Scientist: How can a small helical protein grip a surface where greasy side chains lie among acidic and basic ones? It must cover the former without leaving buried charges unpaired. The target is a MarR family transcriptional regulator from Bacilli, and the design is a 67-residue minibinder.

Target: MDVSVKKNSPIHANIVFRQAARTVELNTGDAIREAGLTQTQFGILDVLYVLGDMTINRIKEKTLATSGNMTVVLKNMERDGYITRKVCPNDKRSFEFSITELGRQKFEEVLPKHRQIIDEVFSIYTEAERQELIRLLKKFKQFN

Starting binder: SDADVMYMILRLFEELWGGNMPEEDANRVLRRARSTVKRRGIKTMEEVRALMERLIEEYKEEKRREQ

Folding the sequences together gives this model.
Amino acid sequence: MDVSVKKNSPIHANIVFRQAARTVELNTGDAIREAGLTQTQFGILDVLYVLGDMTINRIKEKTLATSGNMTVVLKNMERDGYITRKVCPNDKRSFEFSITELGRQKFEEVLPKHRQIIDEVFSIYTEAERQELIRLLKKFKQFN
Amino acid sequence: SDADVMYMILRLFEELWGGNMPEEDANRVLRRARSTVKRRGIKTMEEVRALMERLIEEYKEEKRREQ
């Protein structure tokens, strides 16, 4: 028997962690979908709203989205008026993206209801359990 | 809303400090952020971002001096 693949092993923890992340995503998306946004589009609005202007590579990094077709998603969001782009002064092959007023308004419309849904989903934990969860998850910051 | 401001504070805190800040230090930074927002009536995205950038930069400077 391979003892590295065992109940409570590091691999077992990773299996449960990934499944939990998927379950939370599936059960917290209603406000986003009702606003006519995909999870990826909302994530792009979030990072531009909160962190400010950035390049496509920074957007990919901060949104944790799959890297496939990010160019297409950003072009569609630009067409819909949620974001704009400008050529970077120091690299004419790169673009810097910004959230528009329309994009900001859309994000601010969705965020309160999205937070309420997250509150409901994470209410399966007590406050002490959420504190311990956050403490455990922050240990991964050692790899930064 | 006040809840949206608090969301931004936490989101910025977790983003701007990429390492694992000691719990005592994190509590102090977050308490100062919340207190400043309440005392000054900070409501806009730009104000919250500027505040958190300043508090995190001050923390980085404090840690360099302790070295």

Colleague: Every structure and binding outcome we discuss is computed, not measured.

Scientist: The first mutant makes the changes A3E and D4H in the binder's first helix. What happens?

Colleague: Predicted binding is stronger, and both changes are kept. A3 only grazed the target's R115, whereas E3 forms a salt bridge with it and rests against P112. H4 gives up the bridge that D4 made to R115 and lies against the target's E108. In effect, the acidic partner moves along by one position.

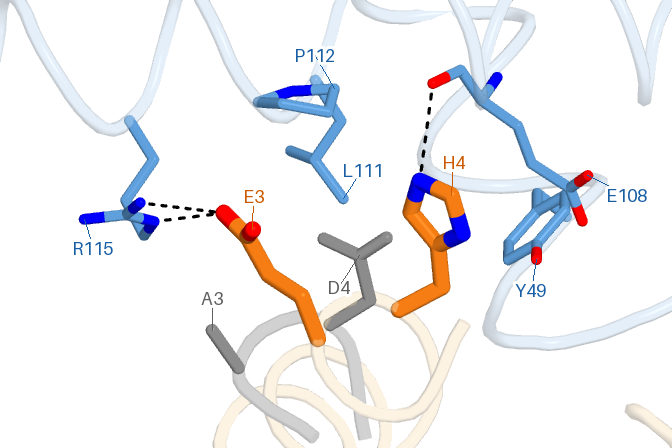
A3E and D4H near the target's E108, P112 and R115, with old side chains gray, new ones orange and target residues blue. Here and below, any dashes link polar atoms that lie close in one sampled model; the text goes by what most predictions agree on, which may be fewer bonds.

Scientist: What about M8V in the first helix with M45A in the third?

Colleague: The pair is predicted to stabilize the complex and joins the running best. V8 keeps methionine's contacts with the target's Y49 and V50, while A45 still meets Y49 but loses R104. Smaller side chains may cover this patch with less flexibility to give up, though neither change is tested alone.

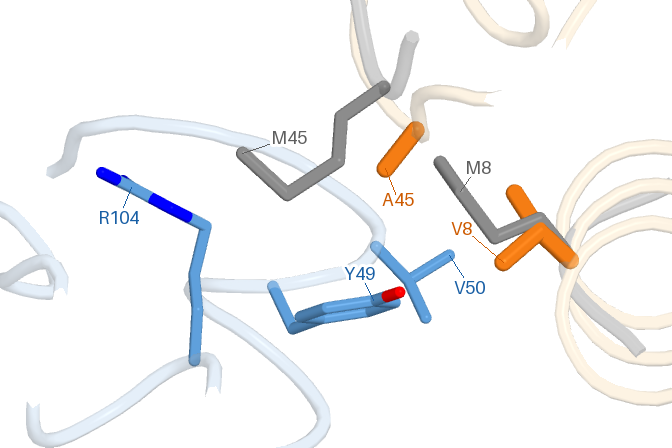
M8V and M45A beside the target's Y49, V50 and R104.

Scientist: And R49S, in the binder's third helix?

Colleague: Predicted binding is weaker, so arginine stays. The binder's R49 hydrogen-bonds to the backbone of the target's Y49 and V50 and leans on L51. Serine makes no lasting contact, presumably because it is too short.

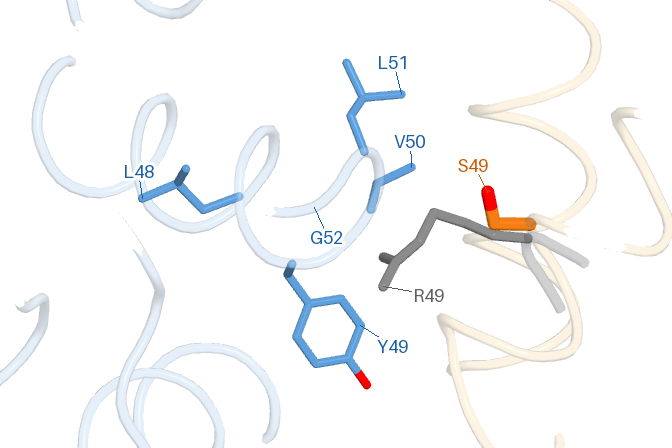
R49S beside the target's Y49, V50 and L51.

Scientist: Suppose Y7A in the first helix comes with A45M.

Colleague: That is predicted to destabilize the complex greatly, and neither is kept. Y7 hydrogen-bonds to the target's D46 and sits against F107 and L111; alanine merely brushes R115. The binder's V8 also loses its contacts, although M45 reaches the target's V50. Losing the tyrosine is the likely main cause.

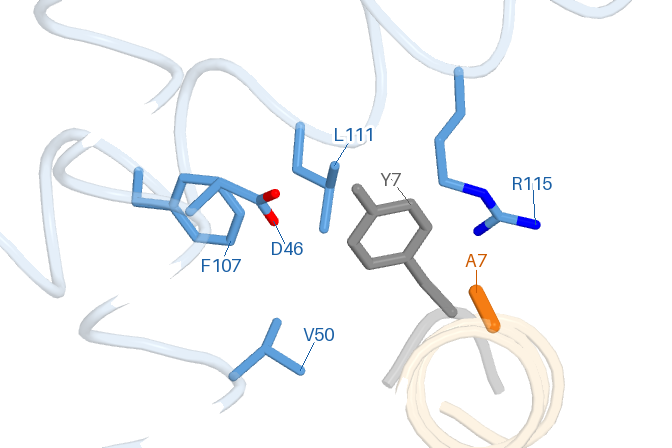
Y7A near the target's D46, F107 and L111.

Scientist: How does E23Y in the second helix fare with R49L?

Colleague: Predicted binding is much weaker, so both are dropped. Y23 trades a hydrogen bond to the target's Q131 for simple packing. L49 only skims the target's L51, and its hydrocarbon side chain cannot replace arginine's hydrogen bonds.

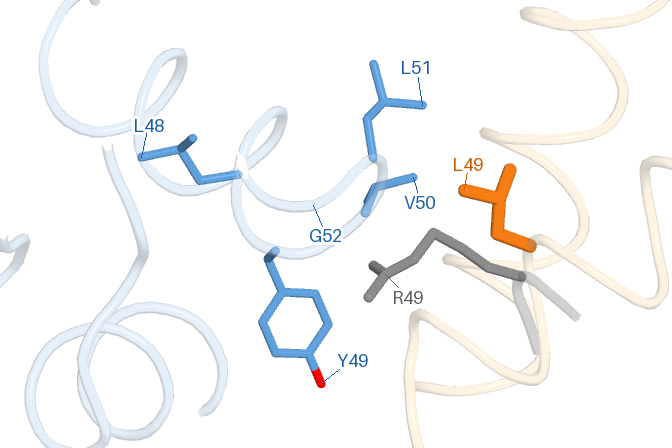
R49L beside the target's Y49, V50 and L51.

Scientist: What does Y7R do alone?

Colleague: It is predicted to destabilize the complex severely, and tyrosine stays. Arginine could in principle pair with the target's D46, but this mutant has no reliable placement on the target, so there are no new contacts to interpret.

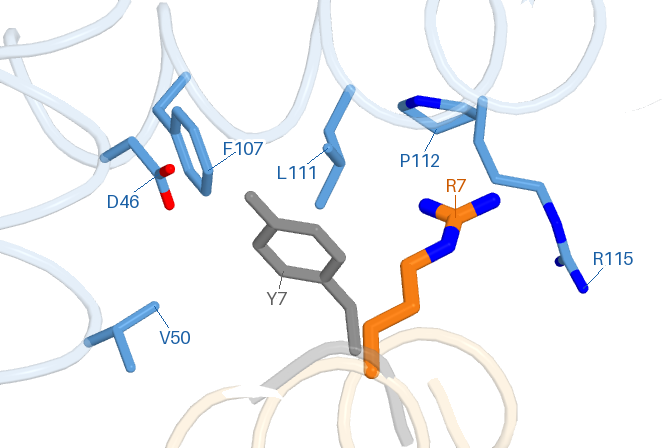
Y7R with the target's D46, F107 and L111.

Scientist: Next come H4I, L12F and L16I in the first helix, plus W17F in the following loop.

Colleague: Together they are predicted to stabilize the complex, giving a new running best. I4 loses histidine's hydrogen bond to the backbone of the target's E108, but still touches that residue and adds Y49. F12 extends from the target's V50 to L51. I16, like the leucine before it, has no persistent contact, and F17 loses a backbone hydrogen bond to the target's K141. Extra hydrophobic packing may explain the gain, but this mutant alone singles out no change.

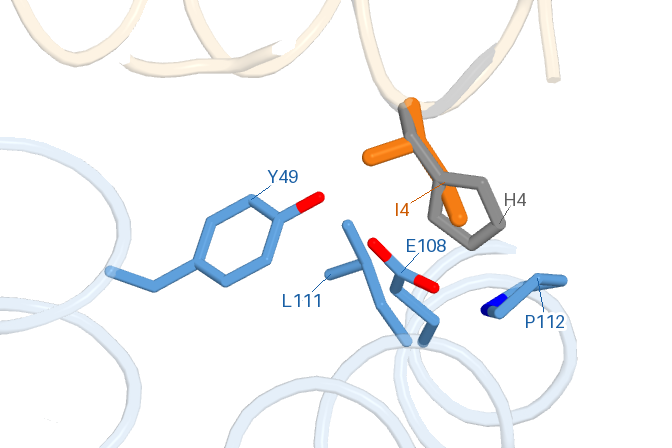
H4I among the target's Y49, E108, L111 and P112.

Scientist: And reversing just one of those, with F12L?

Colleague: Predicted binding is stronger, so leucine is carried forward. L12 keeps the target's V50 and gives up L51, while the binder's F17 gains the backbone bond to the target's K141. The larger ring touched more without helping, which suggests that the previous gain came from the other changes.

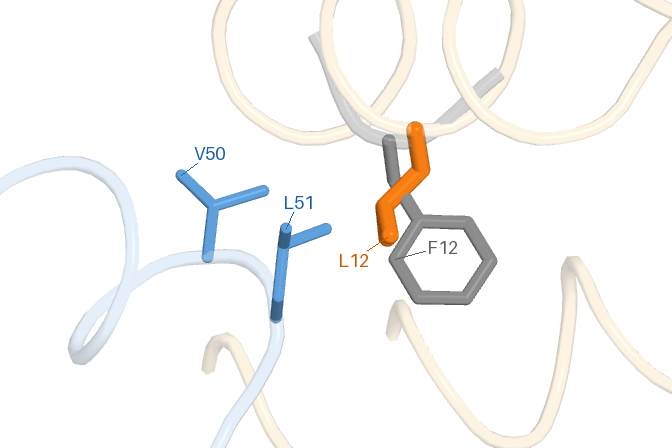
F12L beside the target's V50 and L51.

Scientist: What about E3D with L12M?

Colleague: These are predicted to destabilize the complex, and the running best stands. D3 retains the salt bridge to the target's R115 but loses P112, while M12 meets V50 as leucine did. Either the shorter acid or the more flexible methionine could be responsible.

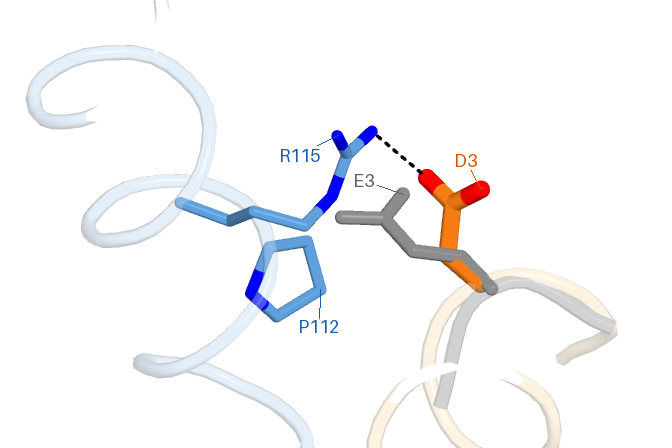
E3D near the target's P112 and R115.

Scientist: How about I4S together with L12F?

Colleague: Predicted binding is far weaker, and neither stays. I4 nestles against the target's Y49, E108 and P112, whereas serine hardly reaches the surface. F12 regains the target's L51, and the binder's F17 loses its backbone bond. Phenylalanine alone carried a more moderate penalty, so losing isoleucine's packing probably adds to it.

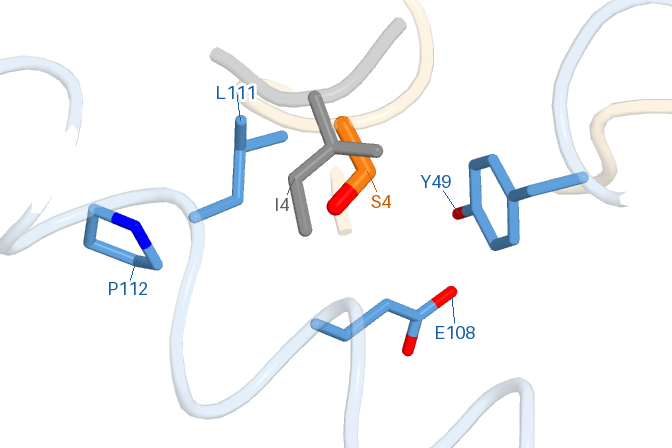
I4S among the target's Y49, E108, L111 and P112.

Scientist: What if R11E reverses a charge in the first helix?

Colleague: The change is predicted to destabilize the complex and is discarded. Both side chains touch the target's V50, but arginine forms a salt bridge with D46, while glutamate puts a negative charge beside it. Attraction presumably becomes repulsion.

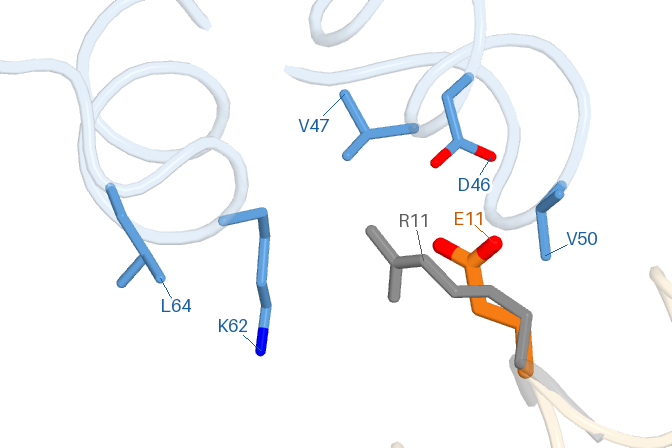
R11E near the target's D46 and V50.

Scientist: And E3N with E14K, also in that helix?

Colleague: Predicted binding is much weaker, so both glutamates stay. Neutral N3 loses the bridge to the target's R115. E14 pairs with the target's K138 and K141, whereas K14 finds no steady partner. Both changes remove an acid facing basic residues, so their effects cannot be separated.

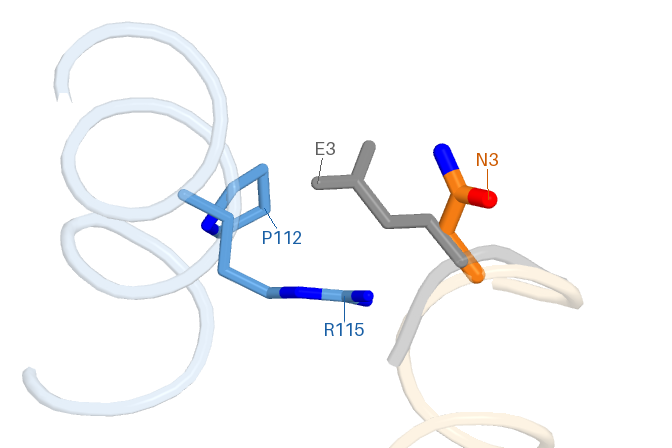
E3N near the target's P112 and R115.

Scientist: What comes of E3V and R49F?

Colleague: They are predicted to destabilize the complex strongly and are left behind. V3 still touches the target's P112 but cannot form a salt bridge with R115. F49 only grazes the target's V50 and L51, without arginine's backbone bonds. Hydrophobic surface seems a poor substitute for these polar links.

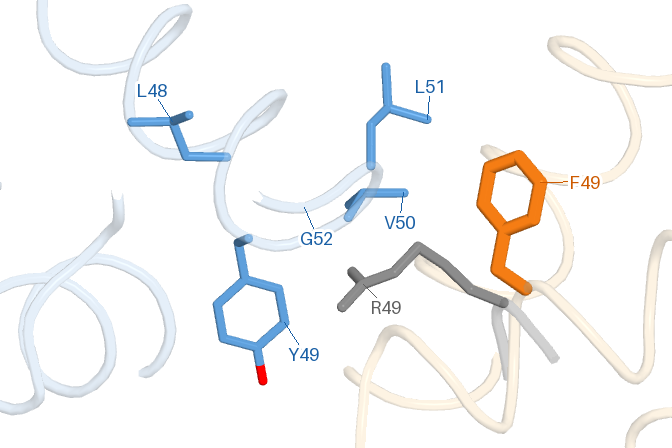
R49F beside the target's Y49, V50 and L51.

Scientist: Consider I4D, R11K, E23D and R49K together.

Colleague: Predicted binding is far weaker, and none is adopted. D4 bridges to the target's R115, K11 keeps the bridge to D46, and D23 hydrogen-bonds to Q131. Yet isoleucine's packing is gone, and K49 loses the bonds to the target's backbone. Those losses may outweigh the new polar contacts; lysine has arginine's charge but lacks its broad, flat array of hydrogen-bond donors.

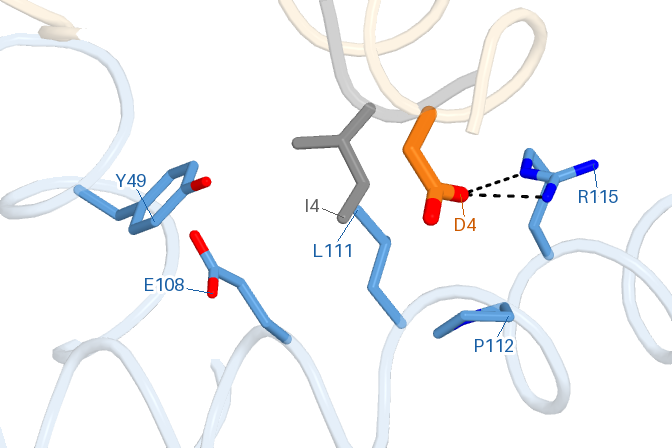
I4D among the target's Y49, E108, L111 and R115.

Scientist: What does Y7K give?

Colleague: Much weaker predicted binding, so the running best is unchanged. The mutant cannot be placed with confidence. As with alanine and arginine, a plausible inference is that it lacks tyrosine's combination of a ring for the target's F107 and L111 and a hydroxyl for D46.

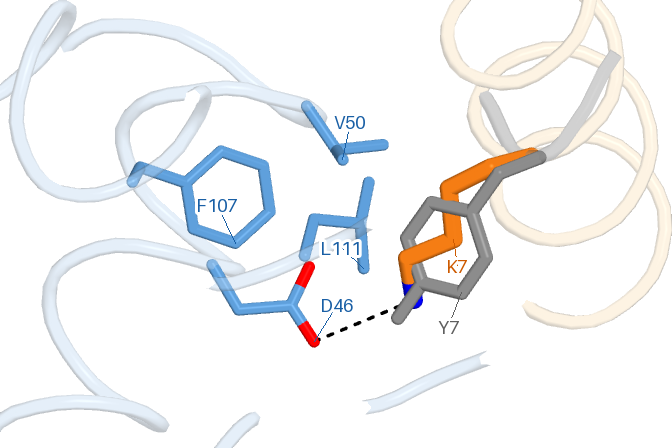
Y7K with the target's D46, F107 and L111.

Scientist: And E3W with R49H?

Colleague: This pair is predicted to destabilize the complex greatly and is set aside. W3 lies against the target's L111 and R115 but forms no salt bridge. H49 keeps contact with the target's L51 while losing the backbone hydrogen bonds. Again, packing apparently fails to repay the lost polar interactions.

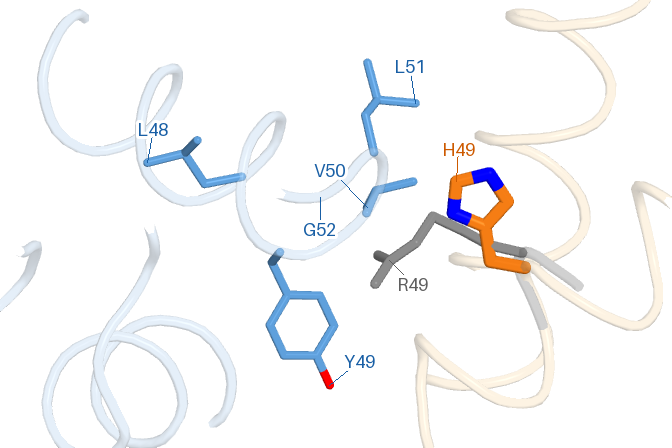
R49H beside the target's Y49, V50 and L51.

Scientist: What happens with V8M and F17E?

Colleague: Predicted binding is far weaker, and neither is retained. V8 sat against the target's Y49 and V50, and the backbone of F17 bonded to K141, but the mutant has no trustworthy bound arrangement. Contacts cannot explain this result, particularly as the starting design accommodated M8.

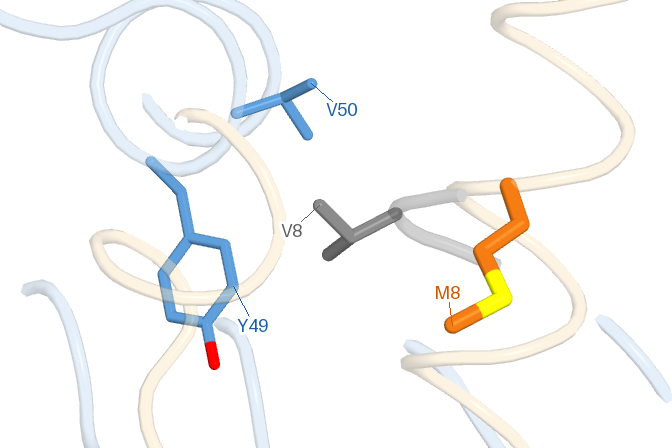
V8M, laid onto the earlier design's pose, beside the target's Y49 and V50.

Scientist: Which design is best overall?

Colleague: The one reached with F12L, whose predicted binding is far stronger than the starting design's and whose interface is confidently modelled. Relative to the start, it carries A3E, D4I, M8V, L16I, W17F and M45A.

Final binder: SDEIVMYVILRLFEEIFGGNMPEEDANRVLRRARSTVKRRGIKTAEEVRALMERLIEEYKEEKRREQ

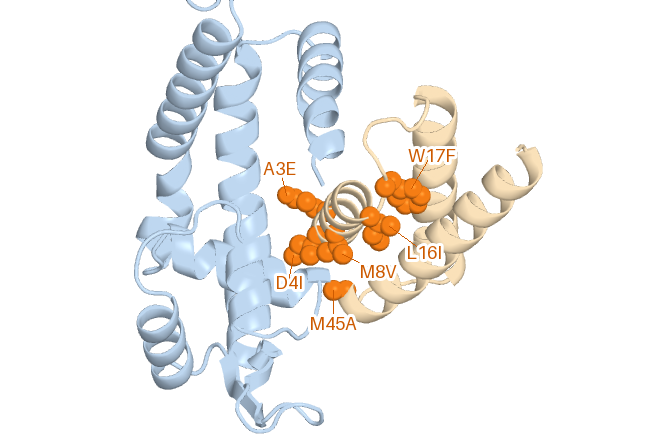
The final complex, with the target pale blue, the binder pale orange and side chains that differ from the start as orange spheres.

Scientist: So what does this target want from a binder?

Colleague: The predictions favor a first helix that combines compact hydrophobic side chains with matched charges. The binder's I4, V8 and L12 cover the patch around the target's Y49 and V50, joined by A45 from the third helix. Tyrosine at binder position 7 serves both the target's D46 and its hydrophobic F107 and L111. Around these, the binder's E3 pairs with the target's R115, R11 with D46, E14 with K138 and K141, and E15 with K62. Arginine at binder position 49 reaches the target's backbone as none of its replacements does.

The predictions disfavor replacing the binder's Y7 or R49, putting an acid at position 11, or enlarging L12 to phenylalanine. Less directly, since the evidence comes from combined changes, they also argue against a small polar residue at position 4 and against removing the glutamates at positions 3 and 14.